Substitutions in a nanobody designed against Streptomyces alkanesulfonate monooxygenase

The target is alkanesulfonate monooxygenase from Streptomyces, possibly a single domain of it: MTTPPPAGGSIEYSTDLARTAEAHGWSGALLGTGWGRPDTFTVATALAARTTTFEPLIAVRPGYWQPAHLASAAATLDQLSRGRVLFNIVSGLDNLDAYGDTNVDPARRYARTQEFLYLPRRLWTEEDVTFGGEYFQVTGSTVAPRPYATEGRAHPTLYTSTRRRGAPGR

The starting nanobody, numbered sequentially rather than by an antibody scheme, is: QVQLQESGGGLVQAGGSLRLSCAASGTDFDDYSFGWYRQAPGKERELVAGIMSVGRAAYADSVKSRFTISRDNAKNTVYLQMNSLKPEDTAVYYCAAVNMEMFGQMYWGQGTQVTVSS

A model of the two together, with the target as the first chain:
């Protein structure tokens, strides 16, 4: 790209911001998903590689991922970052149809999210997993790598949340 | 446009406490990480404490155990509780908000003065 991005809109700026924060002993920021935004796993990987203690927070939407694929991607980034990357499983309504997640009954998104959380948790610690859920199914699944091993840690650091609808201020 | 308004600064004796507030408007508060920065005269602005959208917090070594950052998403407000204040905590304290949706954008409040007398 020959034209520099707007102020606050480049990987160089994001790196400087993250490095300044970590020089003072902290911390991360949400990498959101949605229409018109850079891919969160890709940006988080770049930031993790350019920093030493910064904690990117990745927003993950259940309708965008197969659970086994997420389990592998999250564990891989967990290893590469030595546990620094944080994963926030989001069940909001924002931009669903722009990414092709058009058949989700809002009343059932919580149930799908719970199933989406359940399956990776098994895949991170078990082999030959077979699961036949309402929303997701796998047969004989073994996912590699395992999450970054530290005392008492069985999975990447996870959070759950529900995004508020629509434009800011609602 | 994110707008941040700090309050709660003032003059306090060493050993005392203050609570700073940062009211945020003009954005979806839940999507932002917030930080408190400070700048003493003749020094560079430094991050004091930060809190992510999910509530995970971190602190500069110089303020660990004395300062606590928190957020109230219902009130769109971030707090910094400062206990056991020392003269070296004297600075202008700034609230900052950041998200990384487009490789990062940072917004600043106007600052609030904290003065700790010995």
């Amino acid at each position: 790209m020959t034209t520099p991005p707007p102020a606050g809109g480049s990987i160089e700026y994001s790196t400087d911001l993250a490095r300044t924060a970590e020089a003072h002993g902290w911390s991360g920021a949400l990498l959101g998903t949605g229409w018109g935004r850079p891919d969160t796993f890709t940006v988080a990987t770049a930031l993790a590689a350019r920093t030493t203690t910064f904690e990117p927070l990745i927003a993950v939407r259940p309708g965008y991922w197969q659970p086994a694929h997420l389990a592998s991607a999250a564990a891989t980034l967990d290893q590469l970052s030595r546990g620094r990357v944080l994963f926030n499983i989001v069940s909001g309504l924002d931009n669903l149809d722009a990414y092709g997640d058009t058949n989700v009954d809002p009343a059932r998104r919580y149930a799908r999210t719970q199933e989406f959380l359940y399956l990776p948790r098994r895949l991170w610690t078990e082999e030959d997993v077979t699961f036949g859920g309402e929303y997701f199914q796998v047969t004989g699944s073994t996912v590699a790598p395992r999450p970054y091993a530290t005392e008492g840690r069985a999975h990447p650091t996870l959070y759950t949340s529900t995004r508020r609808r629509g434009a800011p201020g609602r | 446009q994110v707008q941040l308004q700090e309050s709660g600064g003032g003059l306090v004796q060493a050993g005392g406490s203050l609570r700073l507030s940062c009211a945020a408007s003009g954005t979806d508060f839940d999507d932002y990480s917030f930080g408190w920065y400070r700048q003493a005269p003749g020094k560079e602005r430094e991050l004091v404490a930060g809190i992510m959208s999910v509530g995970r917090a971190a602190y500069a070594d110089s303020v660990k155990s004395r300062f606590t950052i928190s957020r109230d998403n219902a009130k769109n407000t971030v707090y910094l509780q400062m206990n056991s204040l020392k003269p070296e905590d004297t600075a202008v304290y700034y609230c900052a908000a950041v998200n990384m949706e487009m490789f990062g954008q940072m917004y600043w409040g106007q600052g609030t003065q904290v003065t700790v007398s010995s």

All structures and binding outcomes described here come from computation, not experiment.

The first variant is F29A+S33G+V54F+R56G. In the binder's CDR1, Phe29 grazes target Arg164 and Ser33 rests on target Ala29. In CDR2, Val54 packs against target Leu57, Asn88 and Tyr159, while Arg56 forms a salt bridge with target Glu55, touches Leu86 and hydrogen-bonds to Tyr159. The combination is computed to be strongly unfavorable, and no reliable pose emerges. Glycine cannot replace arginine's interactions, and phenylalanine may crowd the valine site.

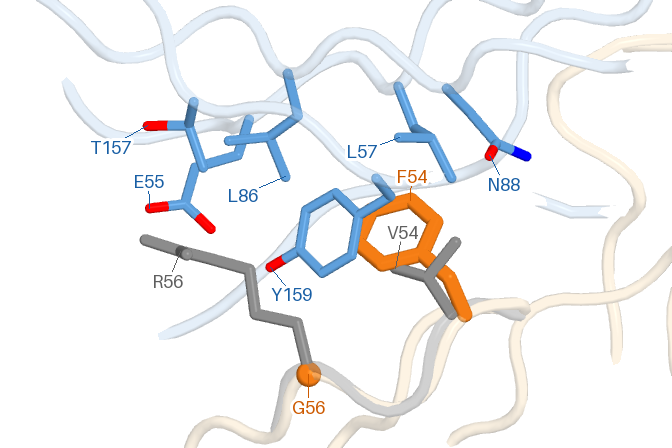
V54F and R56G overlaid on the earlier pose near target Glu55, Leu57 and Tyr159, with old side chains gray, new ones orange and target residues blue. Only one of the repeated predictions is pictured each time, with dashes for its possible hydrogen bonds; the text follows the consensus of the predictions, so the two can differ.

D31I+M52H+V54F+N99L alters Val54 along with Asp31, which pairs with target Arg163; Met52, which lies against target Gly28, Ala29, Leu57 and Leu86; and CDR3 Asn99, which brushes target Leu30. The computed effect is strongly unfavorable. The binder cannot be placed with confidence, perhaps because two rigid rings fit poorly where methionine and valine sat.

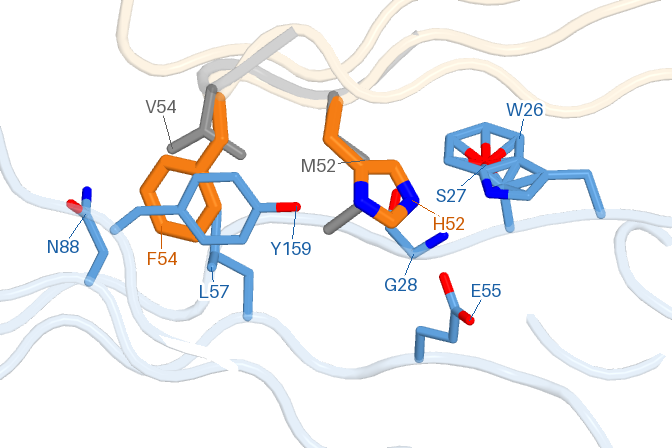
M52H and V54F overlaid on the earlier pose near target Gly28, Leu57 and Tyr159.

M52N+M102K replaces Met52 and a CDR3 methionine that only skims target residues 8–10 and 36–38. This pair is computed to be unfavorable. Asn52 retains only target Ala29 and Lys102 barely reaches Gly9, although binder Asp31 and Ser53 now touch target Leu30. A short, polar amide probably cannot cover the two target leucines as methionine does.

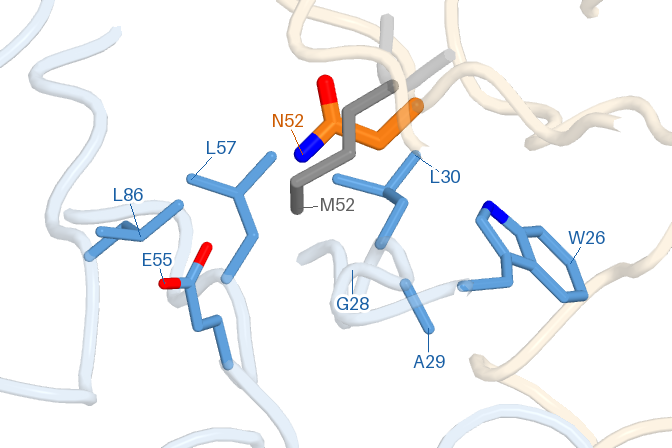
M52N near target Ala29, Leu57 and Leu86.

V54L+Y59K lengthens the valine beside target Leu57 and Tyr159 and replaces a CDR2 tyrosine in marginal contact with target His24 and Gly25. The result is computed to be strongly unfavorable, with no dependable pose. Leucine is still hydrophobic, so shape may matter at position 54, though Lys59 could also be responsible.

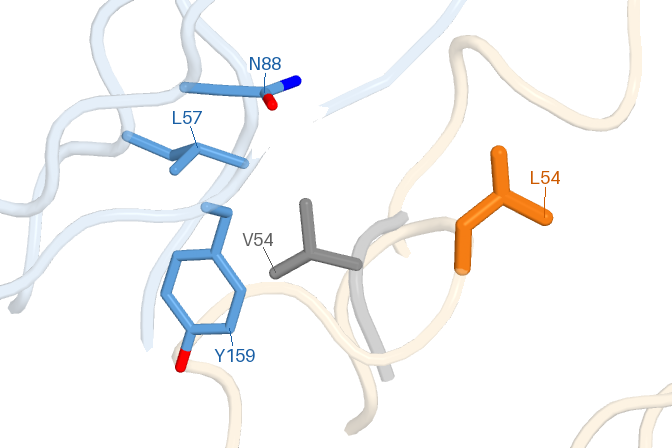
V54L overlaid on the earlier pose near target Leu57, Asn88 and Tyr159.

V54T+R56K changes the two CDR2 residues that meet target Tyr159, including the partner of target Glu55. Although conservative, the substitutions are computed to be strongly unfavorable, and the pose is uncertain. Threonine puts a hydroxyl in place of a methyl group, and lysine keeps the charge but may be unable to engage both partners as arginine's guanidinium does.

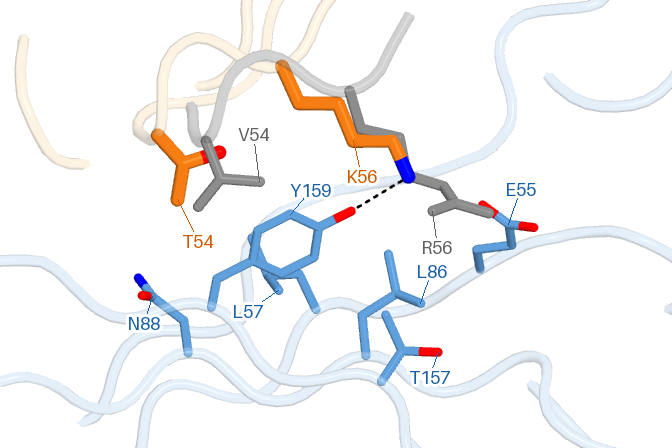
V54T and R56K near target Glu55, Leu57 and Tyr159.

V98L+G104P falls within CDR3, where Val98 packs against target Leu17 and Gly104 shares a backbone hydrogen bond with target Gly8. The pair is computed to be strongly favorable and becomes the working design. The pose shifts: Leu98 reaches target Trp26 and Ala29 as well as Leu17, and Pro104 packs on target Tyr13 and hydrogen-bonds to it through its own backbone. Framework Tyr37 gains packing and a hydrogen bond with target His24, and binder Asp31 meets target Leu30. Contacts lapse between binder Ser33, Leu47 and Glu101 and target Ala29, Ala21 and Arg37, respectively. Leucine plausibly fills a hydrophobic patch better while proline stiffens the loop, but their contributions cannot be separated.

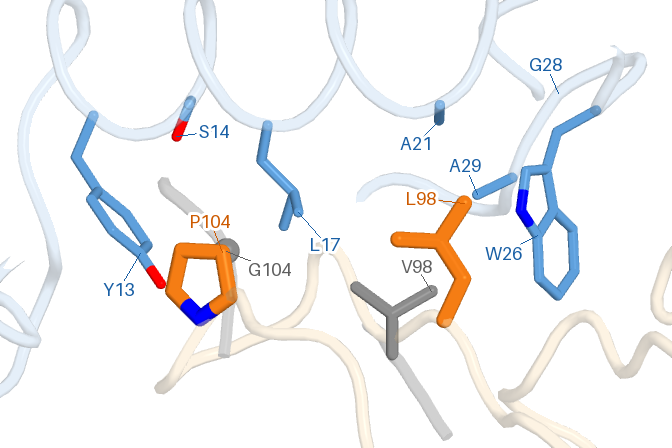
V98L and G104P near target Tyr13, Leu17, Trp26 and Ala29.

D28N+S33Y+A96S+L98I is made on this new background. Binder Asp28 has no consistent partner, Ser33 now hydrogen-bonds to the backbone of target Gly28, and Ser33, Ala96 and Leu98 all touch target Trp26. The variant is computed to be strongly unfavorable. Tyr33 packs on target Trp26 and Gly28 without the hydrogen bond, Ser96 scarcely touches Trp26, and Ile98 loses Ala29. Binder Tyr37 also loses its bond to target His24. The fit around the tryptophan appears sensitive to size and branching.

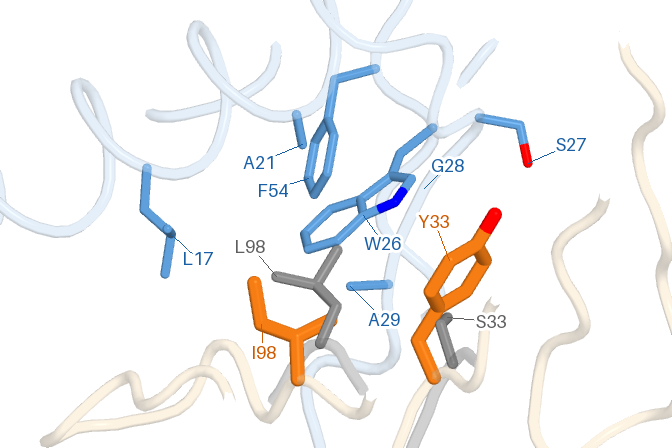
S33Y and L98I near target Leu17, Trp26, Gly28 and Ala29.

L98F+M100W+M102E+M106F changes Leu98 and three CDR3 methionines. Met100 contacts target Ser14, Leu17, Ala29 and Leu31, Met102 rests on target Arg37, and Met106 meets target Leu17 and Trp26. Together these are computed to be strongly unfavorable. Trp100 reaches further, to target Ala18, Leu47 and Phe54, but Phe98 loses Leu17, and neither Glu102 nor Phe106 holds a steady contact. The hydrogen bonds from binder Ser33 to target Gly28 and from Tyr37 to His24 disappear, suggesting that the added bulk displaces neighboring parts of the interface.

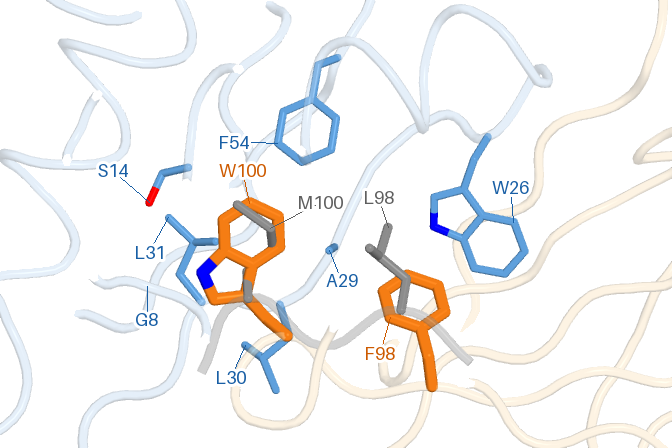
L98F and M100W near target Trp26, Ala29, Leu31 and Phe54.

In D31A+F34Y+N99S+Q105G, Asp31 starts out against target Leu30. The other three make only glancing contacts: Phe34 with target Trp26, Asn99 with Leu17, and Gln105 with Pro4, Tyr13 and Leu17. The set is computed to be favorable and is carried forward as the working design. All four new residues touch the target only lightly. Binder Leu98 gains target Ala21 and Met100 gains Phe54, while Met106 loses Trp26. Smaller neighbors may let CDR3 settle, but the contacts offer no clear explanation.

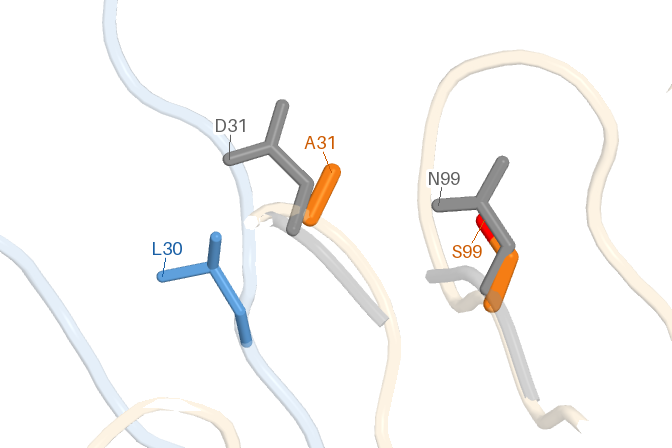
D31A and N99S, with target Leu30.

M52L+M100I+M102V+P104L replaces Met52, which now spans target residues 27–29, Leu57 and Leu86; Met100, between target Ser14 and Phe54; Met102, barely at target Arg37; and Pro104, against target Gly8 and Tyr13. Here the computed outcome is strongly unfavorable. Leu52 keeps only target Gly28 and Leu57, Ile100 trades Ser14 for Ala18, Val102 packs on Arg37, and Leu104 retains Tyr13. Binder Met106 leaves target Leu17 and Thr20 for Trp26. Hydrophobicity alone seems insufficient, and methionine's reach or proline's rigidity may be what is missing.

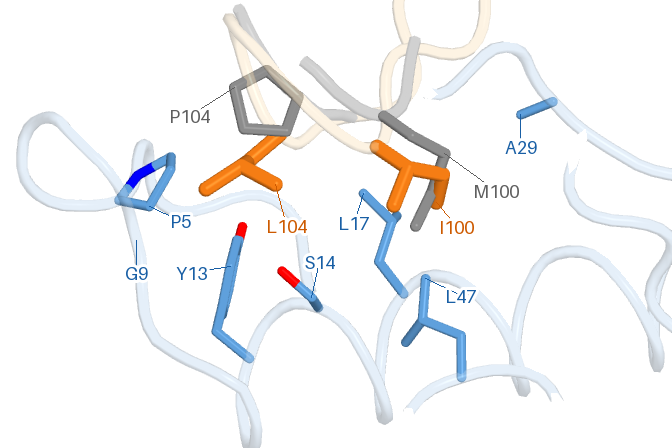
M100I and P104L near target Tyr13, Ser14, Leu17 and Ala29.

M52Y+V54S changes the two CDR2 residues that share target Leu57. It is computed to be strongly unfavorable and yields no trustworthy pose. Tyrosine may be too bulky at position 52, and serine too small and polar at 54.

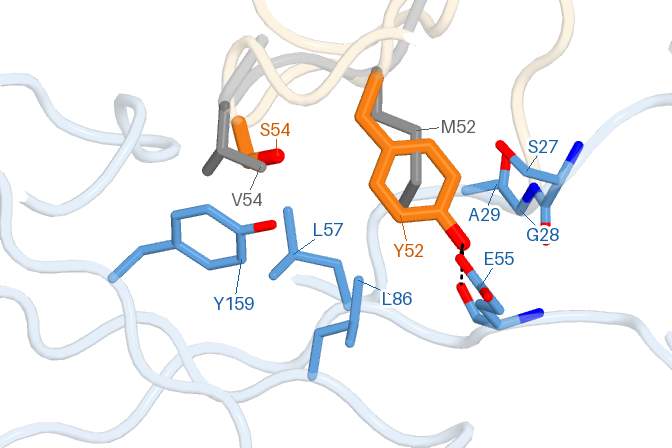
M52Y and V54S near target Gly28, Leu57, Leu86 and Tyr159.

D30W+S33H+M52V+M100Q replaces Asp30, now salt-bridged to target Arg165, along with Ser33 at target Gly28 and the methionines beside target Leu57 and Leu31. These substitutions are computed to be strongly unfavorable, leaving the binding mode unresolved. Losing the charge pair, enlarging the serine, shortening Met52 or placing an amide among hydrophobic residues could each contribute.

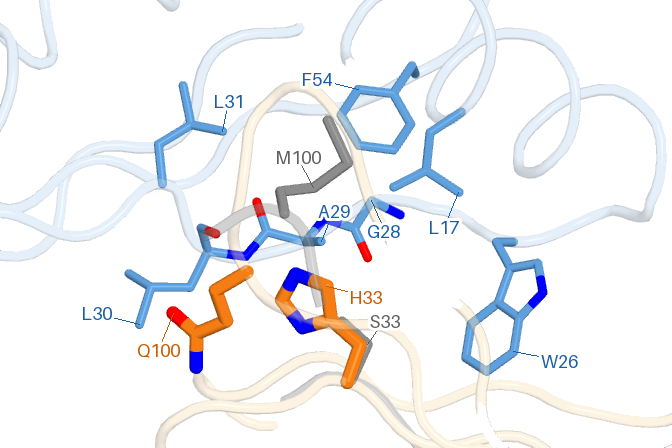
S33H and M100Q overlaid on the earlier pose near target Leu17, Trp26, Gly28 and Leu31.

S33L+V54F+A96E+P104K involves Ser33 and Ala96 at target Trp26, Val54 at target Leu57 and Tyr159, and Pro104 at target Tyr13. The variant is computed to be strongly unfavorable, again without a credible pose. It adds charges where small nonpolar residues met aromatic ones, and enlarges two positions that may have little spare room.

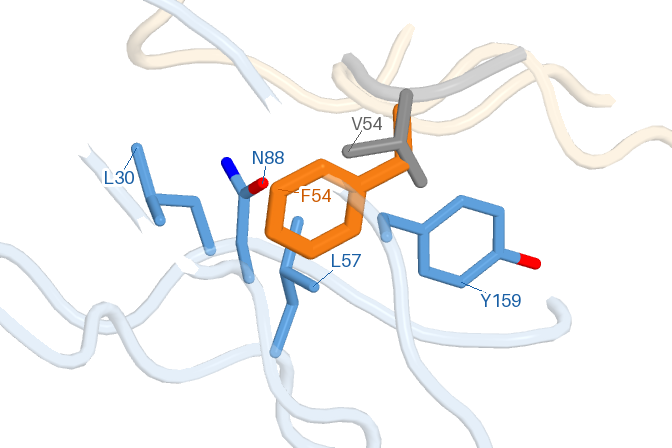
V54F overlaid on the earlier pose near target Leu57, Asn88 and Tyr159.

S33L+E101Y replaces the serine bonded to target Gly28 and a CDR3 glutamate resting on target Gly32. Its computed effect is strongly unfavorable. Tyr101 hydrogen-bonds to the backbone of target Gly34 and packs on Arg37, but Leu33 keeps only Trp26, and binder Tyr37 loses its bond to target His24. The missing serine hydroxyl is a plausible cause, since every replacement tried at position 33 lacks it, though none is tested alone.

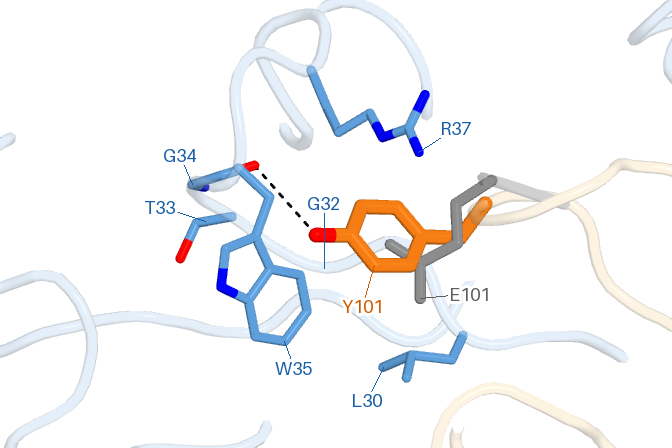
E101Y near target Gly32, Gly34 and Arg37.

M102G+M106I replaces Met102, which grazes target Arg37, and Met106, which packs on target Leu17, Thr20 and Ala21. The pair is computed to be about neutral, and the working design stands. Gly102 skims target Pro6 and Gly8, while Ile106 keeps Leu17 and exchanges its other partners for Trp26. The side chain at 102 thus seems dispensable, which points toward Met52 as the likelier source of the M52N+M102K penalty.

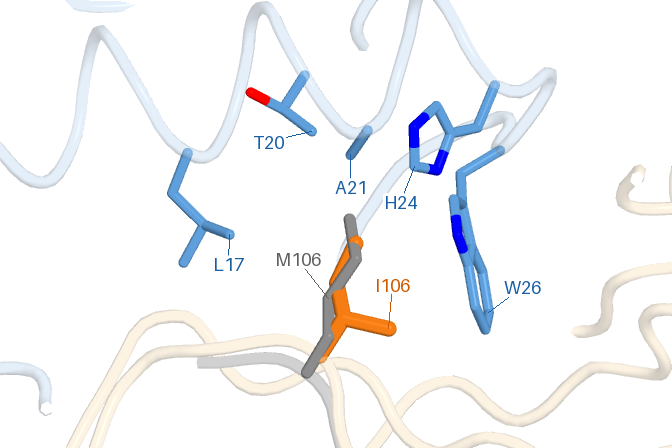
M106I near target Leu17, Thr20, Ala21 and Trp26.

The best design overall carries D31A+F34Y+V98L+N99S+G104P+Q105G. It has a confidently modelled interface and is computed to be much more favorable than the start: QVQLQESGGGLVQAGGSLRLSCAASGTDFDAYSYGWYRQAPGKERELVAGIMSVGRAAYADSVKSRFTISRDNAKNTVYLQMNSLKPEDTAVYYCAALSMEMFPGMYWGQGTQVTVSS

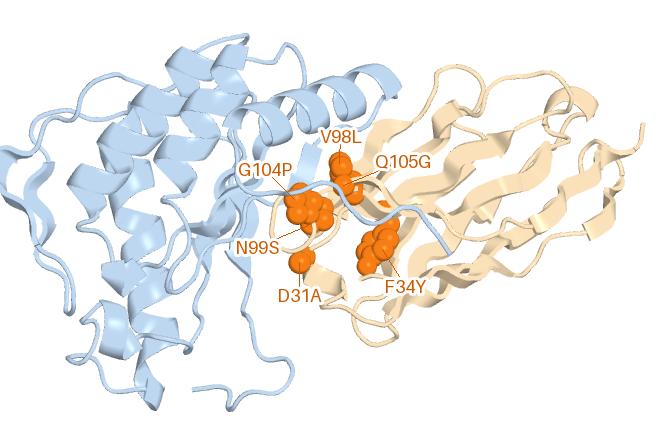
The final complex, with the target pale blue, the binder pale orange and side chains that differ from the start as orange spheres.

The predictions favor aliphatic side chains over the target's hydrophobic surface around Leu17, Ala21 and Ala29: leucine at binder position 98, methionine at 100, and methionine or isoleucine at 106, with proline at 104 against target Tyr13. Around target Trp26, they favor small Ser33 and Ala96 alongside framework Tyr37 and Leu47, preserving hydrogen bonds to target Gly28 and His24. In CDR2, they favor long, flexible Met52 and compact Val54 against target Leu57, with Arg56 engaging target Glu55 and Tyr159. Binder Asp30 supplies a negative charge for target Arg165, while small residues are accepted at binder positions 31, 99, 102 and 105.

Because substitutions always come in groups, these preferences remain inferences. The predictions argue against aromatic bulk or added polarity at binder positions 52, 54 and 100, against enlarging Ser33, and against assuming that a chemically similar residue will preserve the CDR2 fit.